Substitutions in a nanobody against Pcc1

The target was the rosid transcription factor Pcc1: MATPPQWEFSCDMEMYFGSEENASIVYAALAVDKELQPDKVKRLMTVSDGKLSVHFEATEARFLRASFSAFVDVLTLATKTIEEFGQVMKL

The starting nanobody, numbered sequentially like the target, was: EVQLVESGGGLVQPGGSLRLSCAASRFPFQFIAMYWVRQAPGKGLEWVSEISHDGSDKKYPDSVKGRFTISRDNAKNTLYLQMNSLRPEDTAVYYCAALLRRSSSSDDFALDYRGQGTLVTVSS

A model of the two together, with the target as the first chain:
């Protein structure tokens, strides 16, 4: 028996940035984006102890894929900032 | 866009060994836990190994524990799976993946951030 689609598609990502400060920087960069289709995709993020945890749910796999792809793009930019700060602080 | 490329698969006899590699690019590999998964013919995806971002925590299911070893080299953006004491039931396409295990669904979309896979065949 098929039921109507609901939040059938989900995934989690866990990331470690070594410090609460770095994790909060990445969180802030990711939090700028608003969910454009909240009836199709949900994103929940938490920061604790240098760890960023993200949970996605979607009504269809394509929405989950699109949201995750956009998330990775922003994540990549945010982590480059952390790496640059790390090199500066080594001096 | 995330890019993962697996290699190192092949035909091997029972009891043999193989080392798989996964070259990662276009995402911040050093911050992210990585996974190996496999798909045997006619079966769903099976989790095979997990490694934390810095390599300090490694996990395996009982089916491969003691025979497989996951490792990573963050300087080279590369993930590895050393497979020893191979058995016919280890025959599968092996994938590396950047997404964490899902909590609620059999849809392995999370593994869309995986490579094309590398075939391991264990046969006499």
């Amino acid at each position: 028996m098929a039921t109507p689609p609901q939040w059938e598609f989900s995934c989690d990502m866990e990331m470690y940035f070594g410090s609460e400060e770095n994790a909060s920087i990445v969180y802030a960069a990711l939090a700028v984006d608003k969910e454009l289709q909240p009836d199709k995709v949900k994103r929940l993020m938490t920061v604790s102890d240098g760890k960023l945890s993200v949970h996605f749910e979607a009504t269809e796999a394509r929405f989950l894929r699109a949201s995750f792809s956009a998330f990775v793009d922003v994540l990549t930019l945010a982590t480059k900032t952390i790496e640059e700060f790390g090199q500066v602080m080594k001096l | 866009e995330v890019q993962l490329v697996e290699s190192g698969g092949g035909l091997v006899q029972p009891g043999g060994s193989l080392r798989l590699s996964c070259a990662a690019s276009r995402f911040p590999f050093q911050f992210i836990a990585m996974y190996w998964v496999r798909q045997a013919p006619g079966k769903g995806l099976e989790w095979v190994s997990e490694i934390s971002h810095d390599g300090s925590d490694k996990k395996y299911p009982d089916s491969v524990k003691g025979r497989f070893t996951i490792s990573r080299d963050n300087a080279k953006n590369t993930l590895y799976l050393q497979m020893n004491s191979l058995r016919p039931e280890d025959t599968a396409v092996y994938y590396c993946a950047a997404l964490l295990r899902r909590s609620s669904s059999s849809d392995d979309f999370a593994l869309d951030y995986r490579g094309q896979g590398t075939l391991v065949t264990v046969s006499s």

All structures and binding outcomes here were computed, not measured.

The first candidate, D112Y, was disfavored by the calculation. In the starting design, Asp112 in the nanobody's CDR3 formed a salt bridge with Arg65 on a target helix. The tyrosine variant could not be placed reliably, so its contacts were unknown, but losing that charge pair was a plausible cause. The starting design remained the current lead.

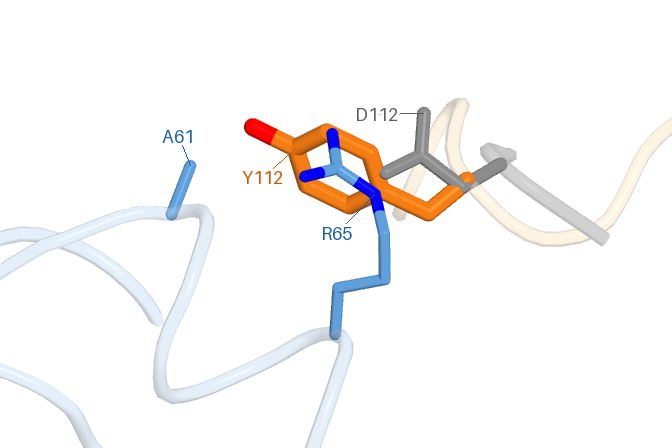
D112Y is laid onto the earlier design's pose, with the old side chain in gray, the new one in orange, and target Ala61 and Arg65 in blue. Dashes in these pictures mark polar contacts in a single prediction; some don't hold up in repeat predictions, and the text doesn't count them.

I32V/Y113L left predicted binding about the same and was not kept. In CDR1, valine rested against target Met13 as isoleucine had. In CDR3, Leu113 preserved the contact with target Phe68 but gave up the tyrosine's hydrogen bond to the backbone of target Ser69, which suggested that this bond was dispensable. Binder Pro28 also lost contact with target Thr76.

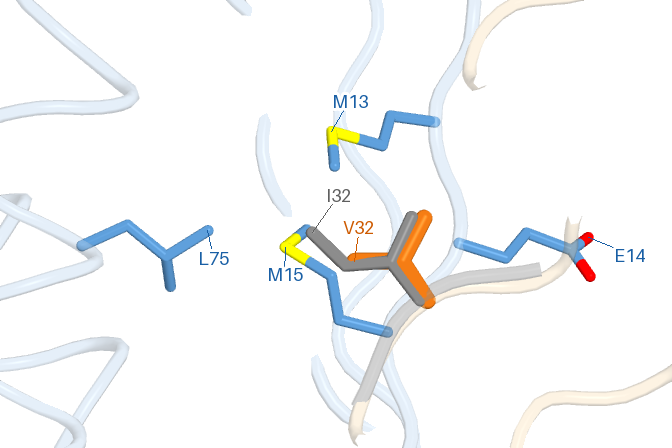
I32V is shown with target Met13, Glu14, Met15 and Leu75.

The calculation was also indifferent to P28N/L100F/R101I, so the current lead stayed. Binder Pro28 had lain against target Leu75, Thr76 and Thr79, whereas Asn28 kept only Thr76. Phe100 lacked the backbone hydrogen bond that Leu100 had made with target Asp12, but Ile101 reached target Phe9 and Leu64, where arginine had found no steady partner. The nanobody shifted, gaining hydrogen bonds through its His53 and Ser103 while losing those made by its Gln30 and Phe31. The gains and losses may have cancelled.

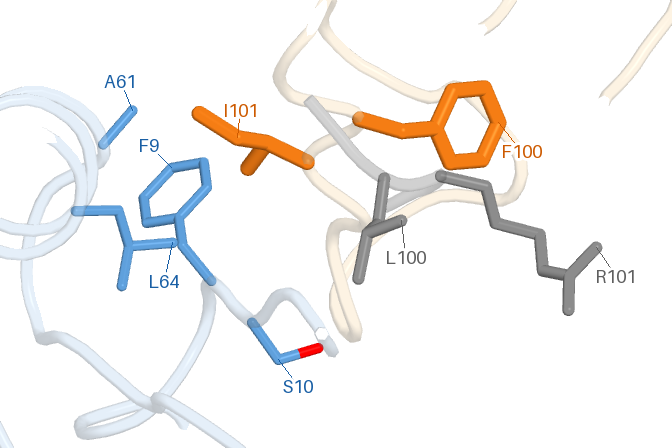
R101I and L100F are shown near target Phe9, Ser10, Ala61 and Leu64, with the old binder laid onto the new pose.

Q30N made no appreciable difference to predicted binding and was set aside. Binder Gln30 had formed a hydrogen bond with target Glu83, which the shorter asparagine only grazed. That bond appeared to contribute little on its own in this background.

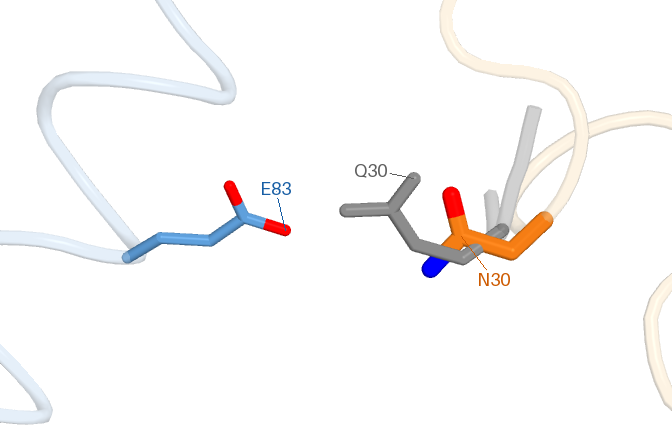
Q30N is shown beside target Glu83.

P28N/Q30N/L100H was predicted to impair binding and was dropped. The original residues had supplied contact with the target helix around Thr76, the hydrogen bond to target Glu83 and the backbone pairing with target Asp12. No dependable arrangement emerged for the variant. Both asparagines had appeared in neutral candidates, but the effect of the histidine could not be separated from that of the combination.

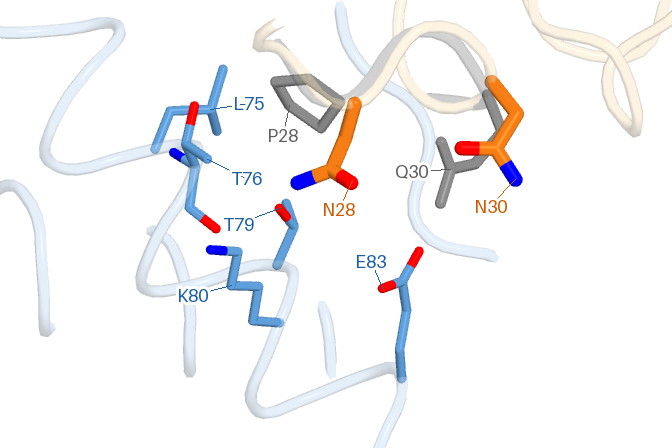
P28N and Q30N are laid onto the earlier design's pose near target Leu75, Thr76, Thr79 and Glu83.

Q30W/R102K was disfavored as well. Binder Gln30 had bonded to target Glu83, while Arg102 had only brushed target Ser10 and Asp12. A bulky indole may have been hard to accommodate at position 30, but the variant's placement was too uncertain to show this, and neither substitution was tested alone.

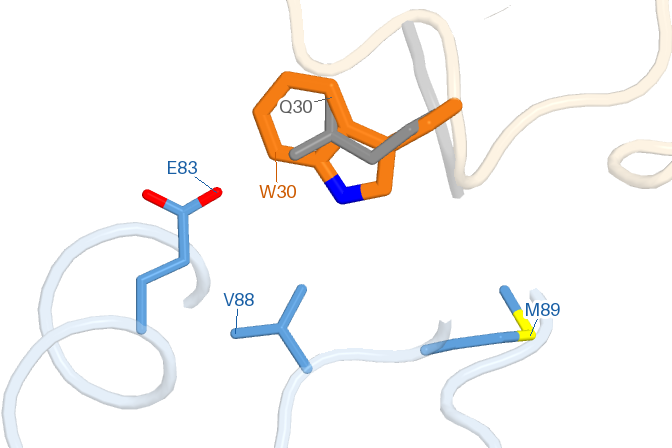
Q30W is shown with target Glu83, Val88 and Met89.

F31Y/I32F/Y113L was predicted to improve binding and became the current lead. Binder Tyr31 retained the phenylalanine's backbone hydrogen bond with target Tyr16 and its contacts with target Phe17, Thr79 and Glu83, and added a hydrogen bond to Glu83. Phe32 traded target Met13 for Met15 and Leu75, spanning hydrophobic side chains from a strand and a helix. Leu113 again held target Phe68 without the Ser69 bond. Since Y113L had been part of a neutral candidate, the CDR1 aromatics were the likelier source of the gain, although neither was isolated.

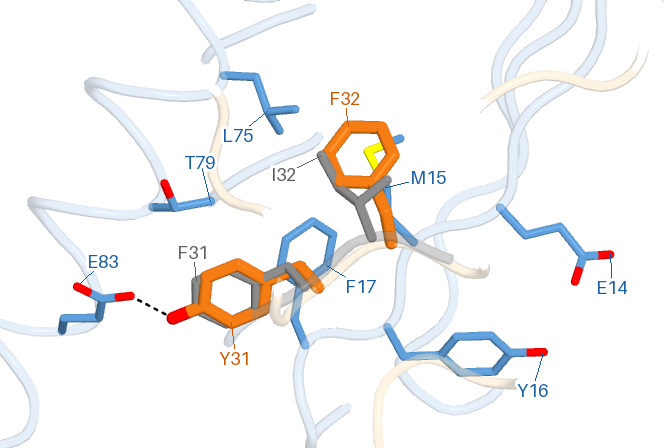
F31Y and I32F are shown among target Met15, Tyr16, Phe17, Leu75, Thr79 and Glu83.

Adding L99I/D108N had essentially no effect on predicted binding, and the pair was not retained. Binder Leu99 had nestled against target Cys11, Met13 and Phe68, whereas isoleucine merely skimmed target Asp12. Position 108 stayed peripheral, moving from the fringe of target Arg65 to that of Phe9 and Ala61. The result hinted that the hydrophobic contacts of Leu99 were not essential.

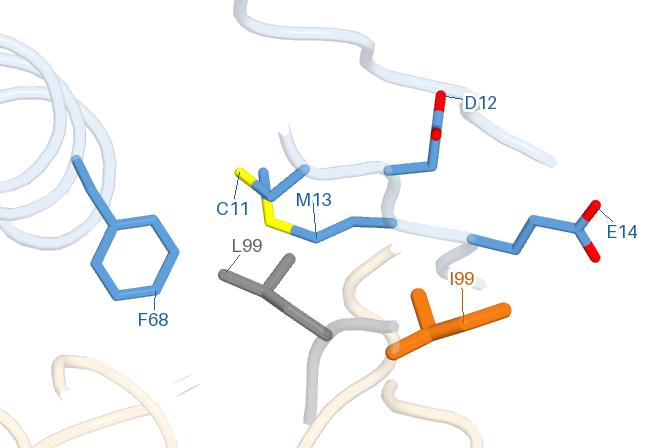
L99I is shown with target Cys11, Asp12, Met13, Glu14 and Phe68.

The calculation disfavored P28M/Q30H/F109E, leaving the current lead in place. Met28 touched target Leu75 and Thr76 where proline had touched Leu75 and Thr79, and His30 lost the hydrogen bond to target Glu83. Binder Phe109 had made no steady contact, and Glu109 approached target Ala61 and Arg65 without forming a salt bridge. Losing proline's rigidity along with a polar contact could have unsettled CDR1, though any of the substitutions might have contributed.

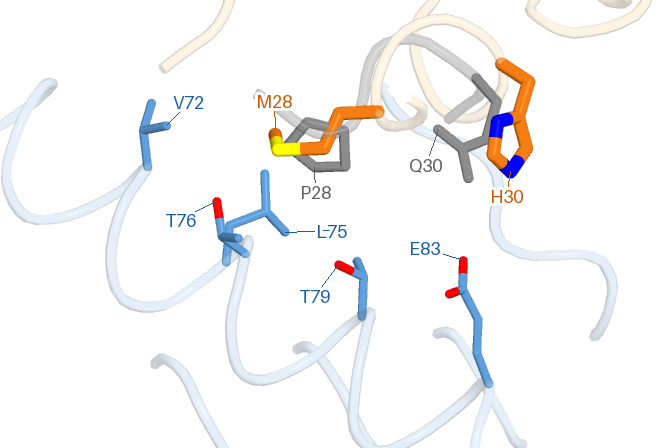
P28M and Q30H are shown along target Val72, Leu75, Thr76, Thr79 and Glu83.

S105D came out level with the current lead in the calculation and was not adopted. Binder Ser105 had made only glancing contact with target Glu8, and aspartate had no consistent partner. There seemed to be little to lose at this position in that pose.

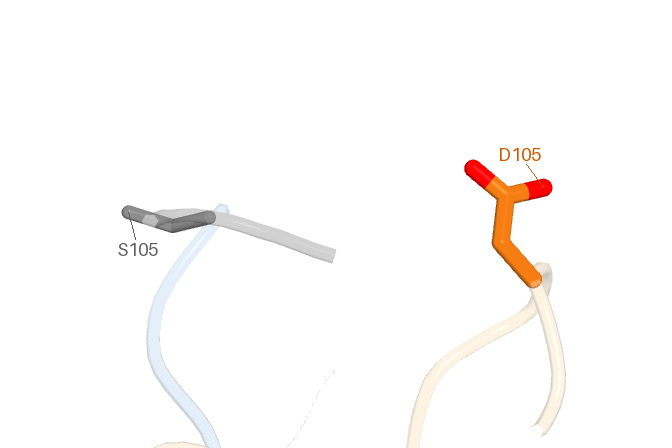
S105D is shown with the old binder laid onto the new pose and no target residue close enough to draw.

R102F/L111N was favored by the calculation and was carried forward. In the current lead, binder Arg102 had formed a salt bridge with target Asp12, yet its replacement only lightly touched target Ser10 and Cys11. Position 111 had no steady target contact before or after. Framework Val2 gained a contact with target Phe68, but the contacts did not clearly explain the improvement.

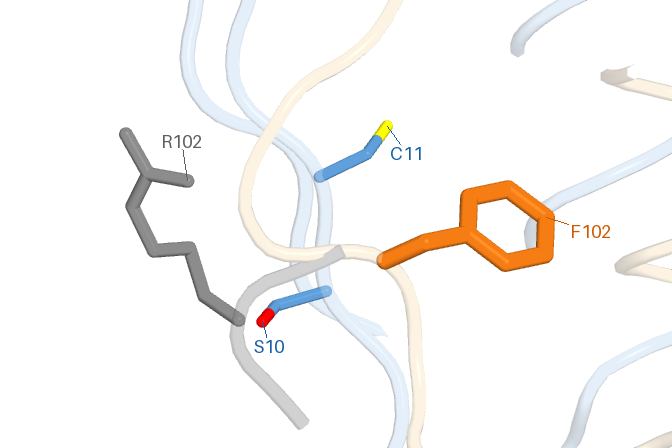
R102F is shown near target Ser10 and Cys11, with the old binder laid onto the new pose.

L99H was predicted to improve binding greatly and gave the new current lead. Leucine had contacted target Cys11, Met13 and Phe68, while histidine made no lasting contact with the target. Instead, neighboring binder Leu100 took over Met13 and Phe68 and released its backbone bond to target Asp12. The backbone bond between binder Ala33 and target Glu14 also disappeared, as did the contact of binder Val2 with target Val72.

This lone substitution probably worked indirectly, by letting CDR3 settle differently along the target strand. In the resulting model, binder Arg101 paired with the backbone of target Asp12, and binder Ser103 with that of target Ser10. Simply removing the leucine's contacts seemed insufficient, because isoleucine had done that without benefit, albeit in an earlier background and alongside D108N.

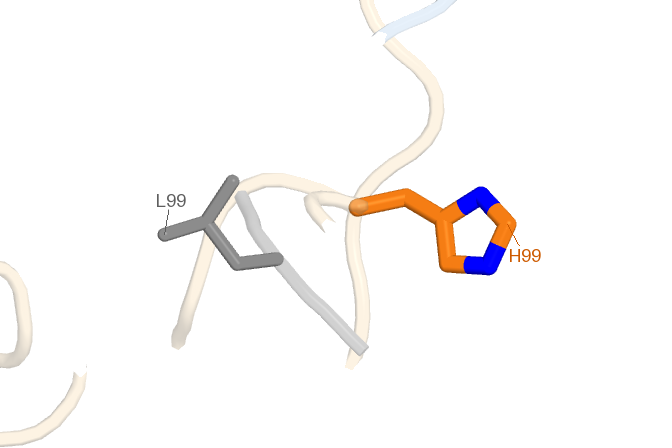
L99H is shown with the old binder laid onto the new pose, without any target residue near enough to include.

With Y31N/S106V, predicted binding was impaired, and the pair was discarded. Asn31 kept the backbone pairing with target Tyr16, added another bond to that backbone and still touched target Phe17, but it no longer reached Thr79 or Glu83 on the target helix. Val106 exchanged serine's hydrogen bond to the backbone of target Ser10 for hydrophobic contact with target Phe9, Ala61 and Leu64. The new contacts apparently did not make up for those lost.

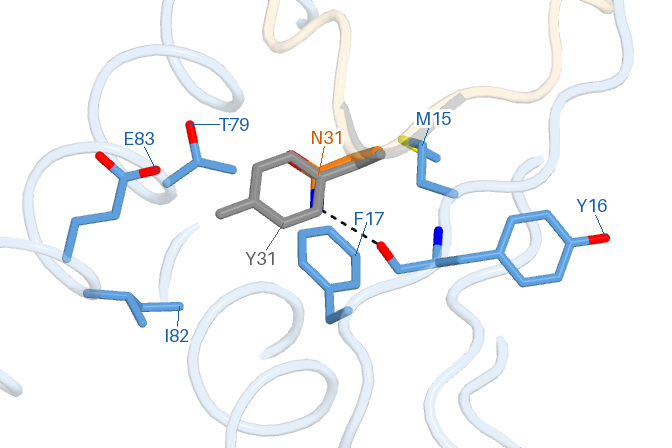
Y31N is shown with target Tyr16, Phe17, Thr79 and Glu83.

Y31L/F102W was strongly disfavored by the calculation. Leu31 maintained the backbone bond with target Tyr16 and lay against target Met15 and Phe17, but lost Thr79 and Glu83. Trp102 extended the phenylalanine's contact with target Cys11 to include Leu64 and Phe68. Losing the tyrosine's link to the helix was a likely cost, although the larger tryptophan could have carried a penalty of its own.

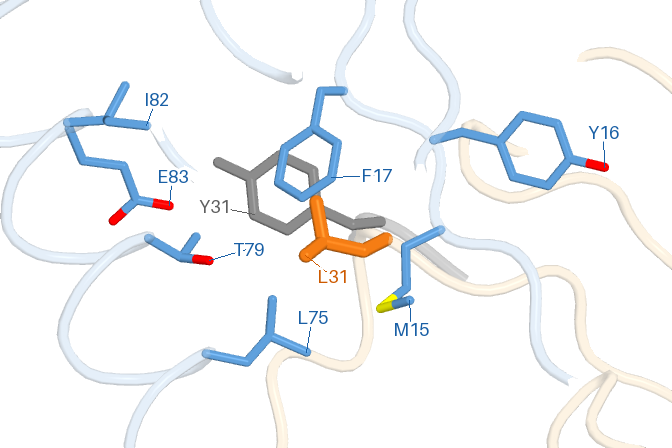
Y31L is shown among target Met15, Tyr16, Phe17, Thr79 and Glu83.

Y31F/R101G/F102A was predicted to impair binding severely. Phe31 held on to target Tyr16, Phe17 and Thr79 but not Glu83. Binder Arg101 had provided a backbone bond with target Asp12 and a salt bridge with target Glu14, and glycine kept neither. Ala102 gave up target Cys11 and paired with the backbone of target Ser10, while binder Ser103 lost its bonds to target Glu8 and Ser10. Small, flexible replacements probably disturbed the alignment of CDR3 on the strand, compounding the loss in CDR1.

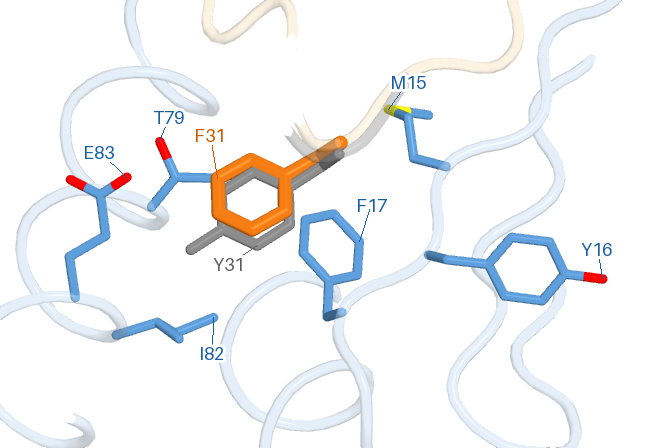
Y31F is shown with target Tyr16, Phe17, Thr79, Ile82 and Glu83.

Against the same current lead, Q30E/Y31F/R101N was disfavored. Glu30 replaced a hydrogen bond to target Glu83 with a nearby like charge, and Phe31 lacked the hydroxyl that had bonded to that same residue. Asn101 preserved the backbone pairing with target Asp12 but lost the salt bridge to target Glu14. Each substitution plausibly made the binder a poorer match for these acidic side chains.

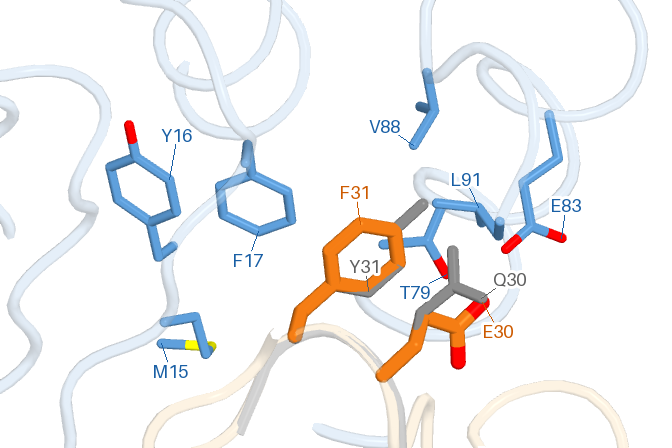
Y31F and Q30E are shown near target Tyr16, Phe17, Thr79 and Glu83.

For F27R/S103A/F109V, the calculation predicted a large impairment of binding. Arg27 gained a salt bridge with target Glu83, where phenylalanine had only skirted target Val72 and Thr76. Ala103 kept the backbone pairing with target Ser10 but lost serine's additional bonds to the backbone of target Glu8 and Ser10. Val109 touched target Ala61, Leu64 and Arg65 but, unlike Phe109, missed Phe68, as did binder Val2. The CDR3 losses may have outweighed the new charge pair, or removing Phe27 may have disturbed CDR1.

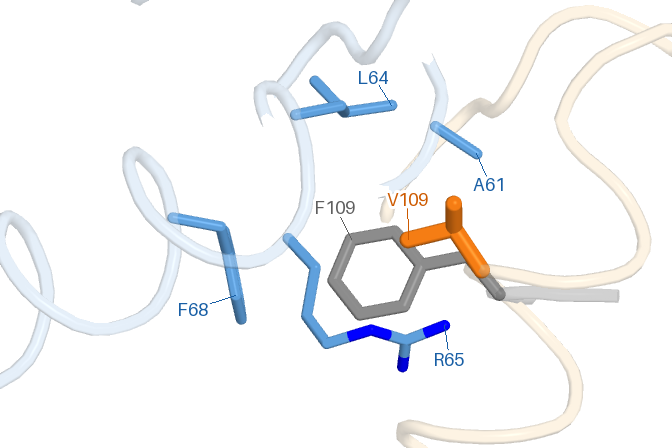
F109V is shown with target Ala61, Leu64, Arg65 and Phe68.

The best design overall carried F31Y/I32F/L99H/R102F/L111N/Y113L and was strongly favored over the start by the calculation, with a confidently predicted interface. Its sequence was: EVQLVESGGGLVQPGGSLRLSCAASRFPFQYFAMYWVRQAPGKGLEWVSEISHDGSDKKYPDSVKGRFTISRDNAKNTLYLQMNSLRPEDTAVYYCAAHLRFSSSSDDFANDLRGQGTLVTVSS

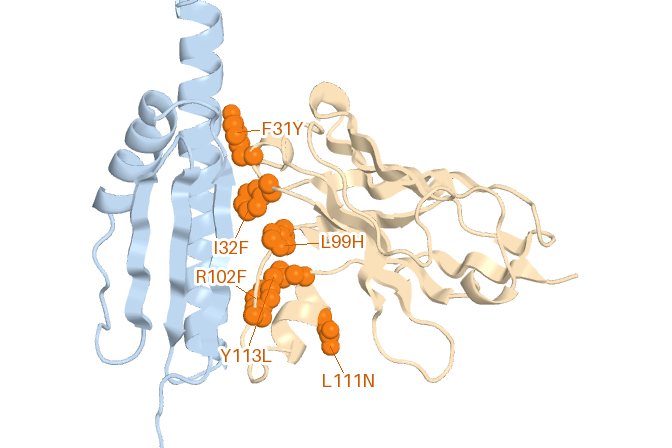
The whole final complex is shown with the target in pale blue, the binder in pale orange and the side chains that differ from the start as orange spheres.

Taken together, the predictions favored a binder that engaged both the target strand from Phe9 to Tyr16 and the helical surface beside it. In CDR1, that meant tyrosine at 31, pairing with the backbone of target Tyr16 while bonding to Glu83, and phenylalanine at 32 against target Met15 and Leu75. Binder Pro28 and a neutral amide at 30 suited the adjoining helix, and His53 in CDR2 rested on target Tyr16.

In CDR3, the predictions favored histidine at 99, apparently for its effect on the loop, with hydrophobic Leu100, Phe109 and Leu113 gathered around target Phe68 and Phe102 beside target Cys11. Binder Arg101 and Asp112 supplied charges complementary to target Glu14 and Arg65, respectively, while the small hydroxyl side chains of Ser103 and Ser106 bonded to the strand's backbone.

The substitutions to avoid, by these predictions, were tyrosine at 112 and, on the evidence of combined substitutions only, replacing Tyr31, placing an acid next to target Glu83, or trimming Arg101, Ser103 or Phe109 once they had engaged the target. Extra contacts elsewhere did not rescue candidates that gave up those interactions.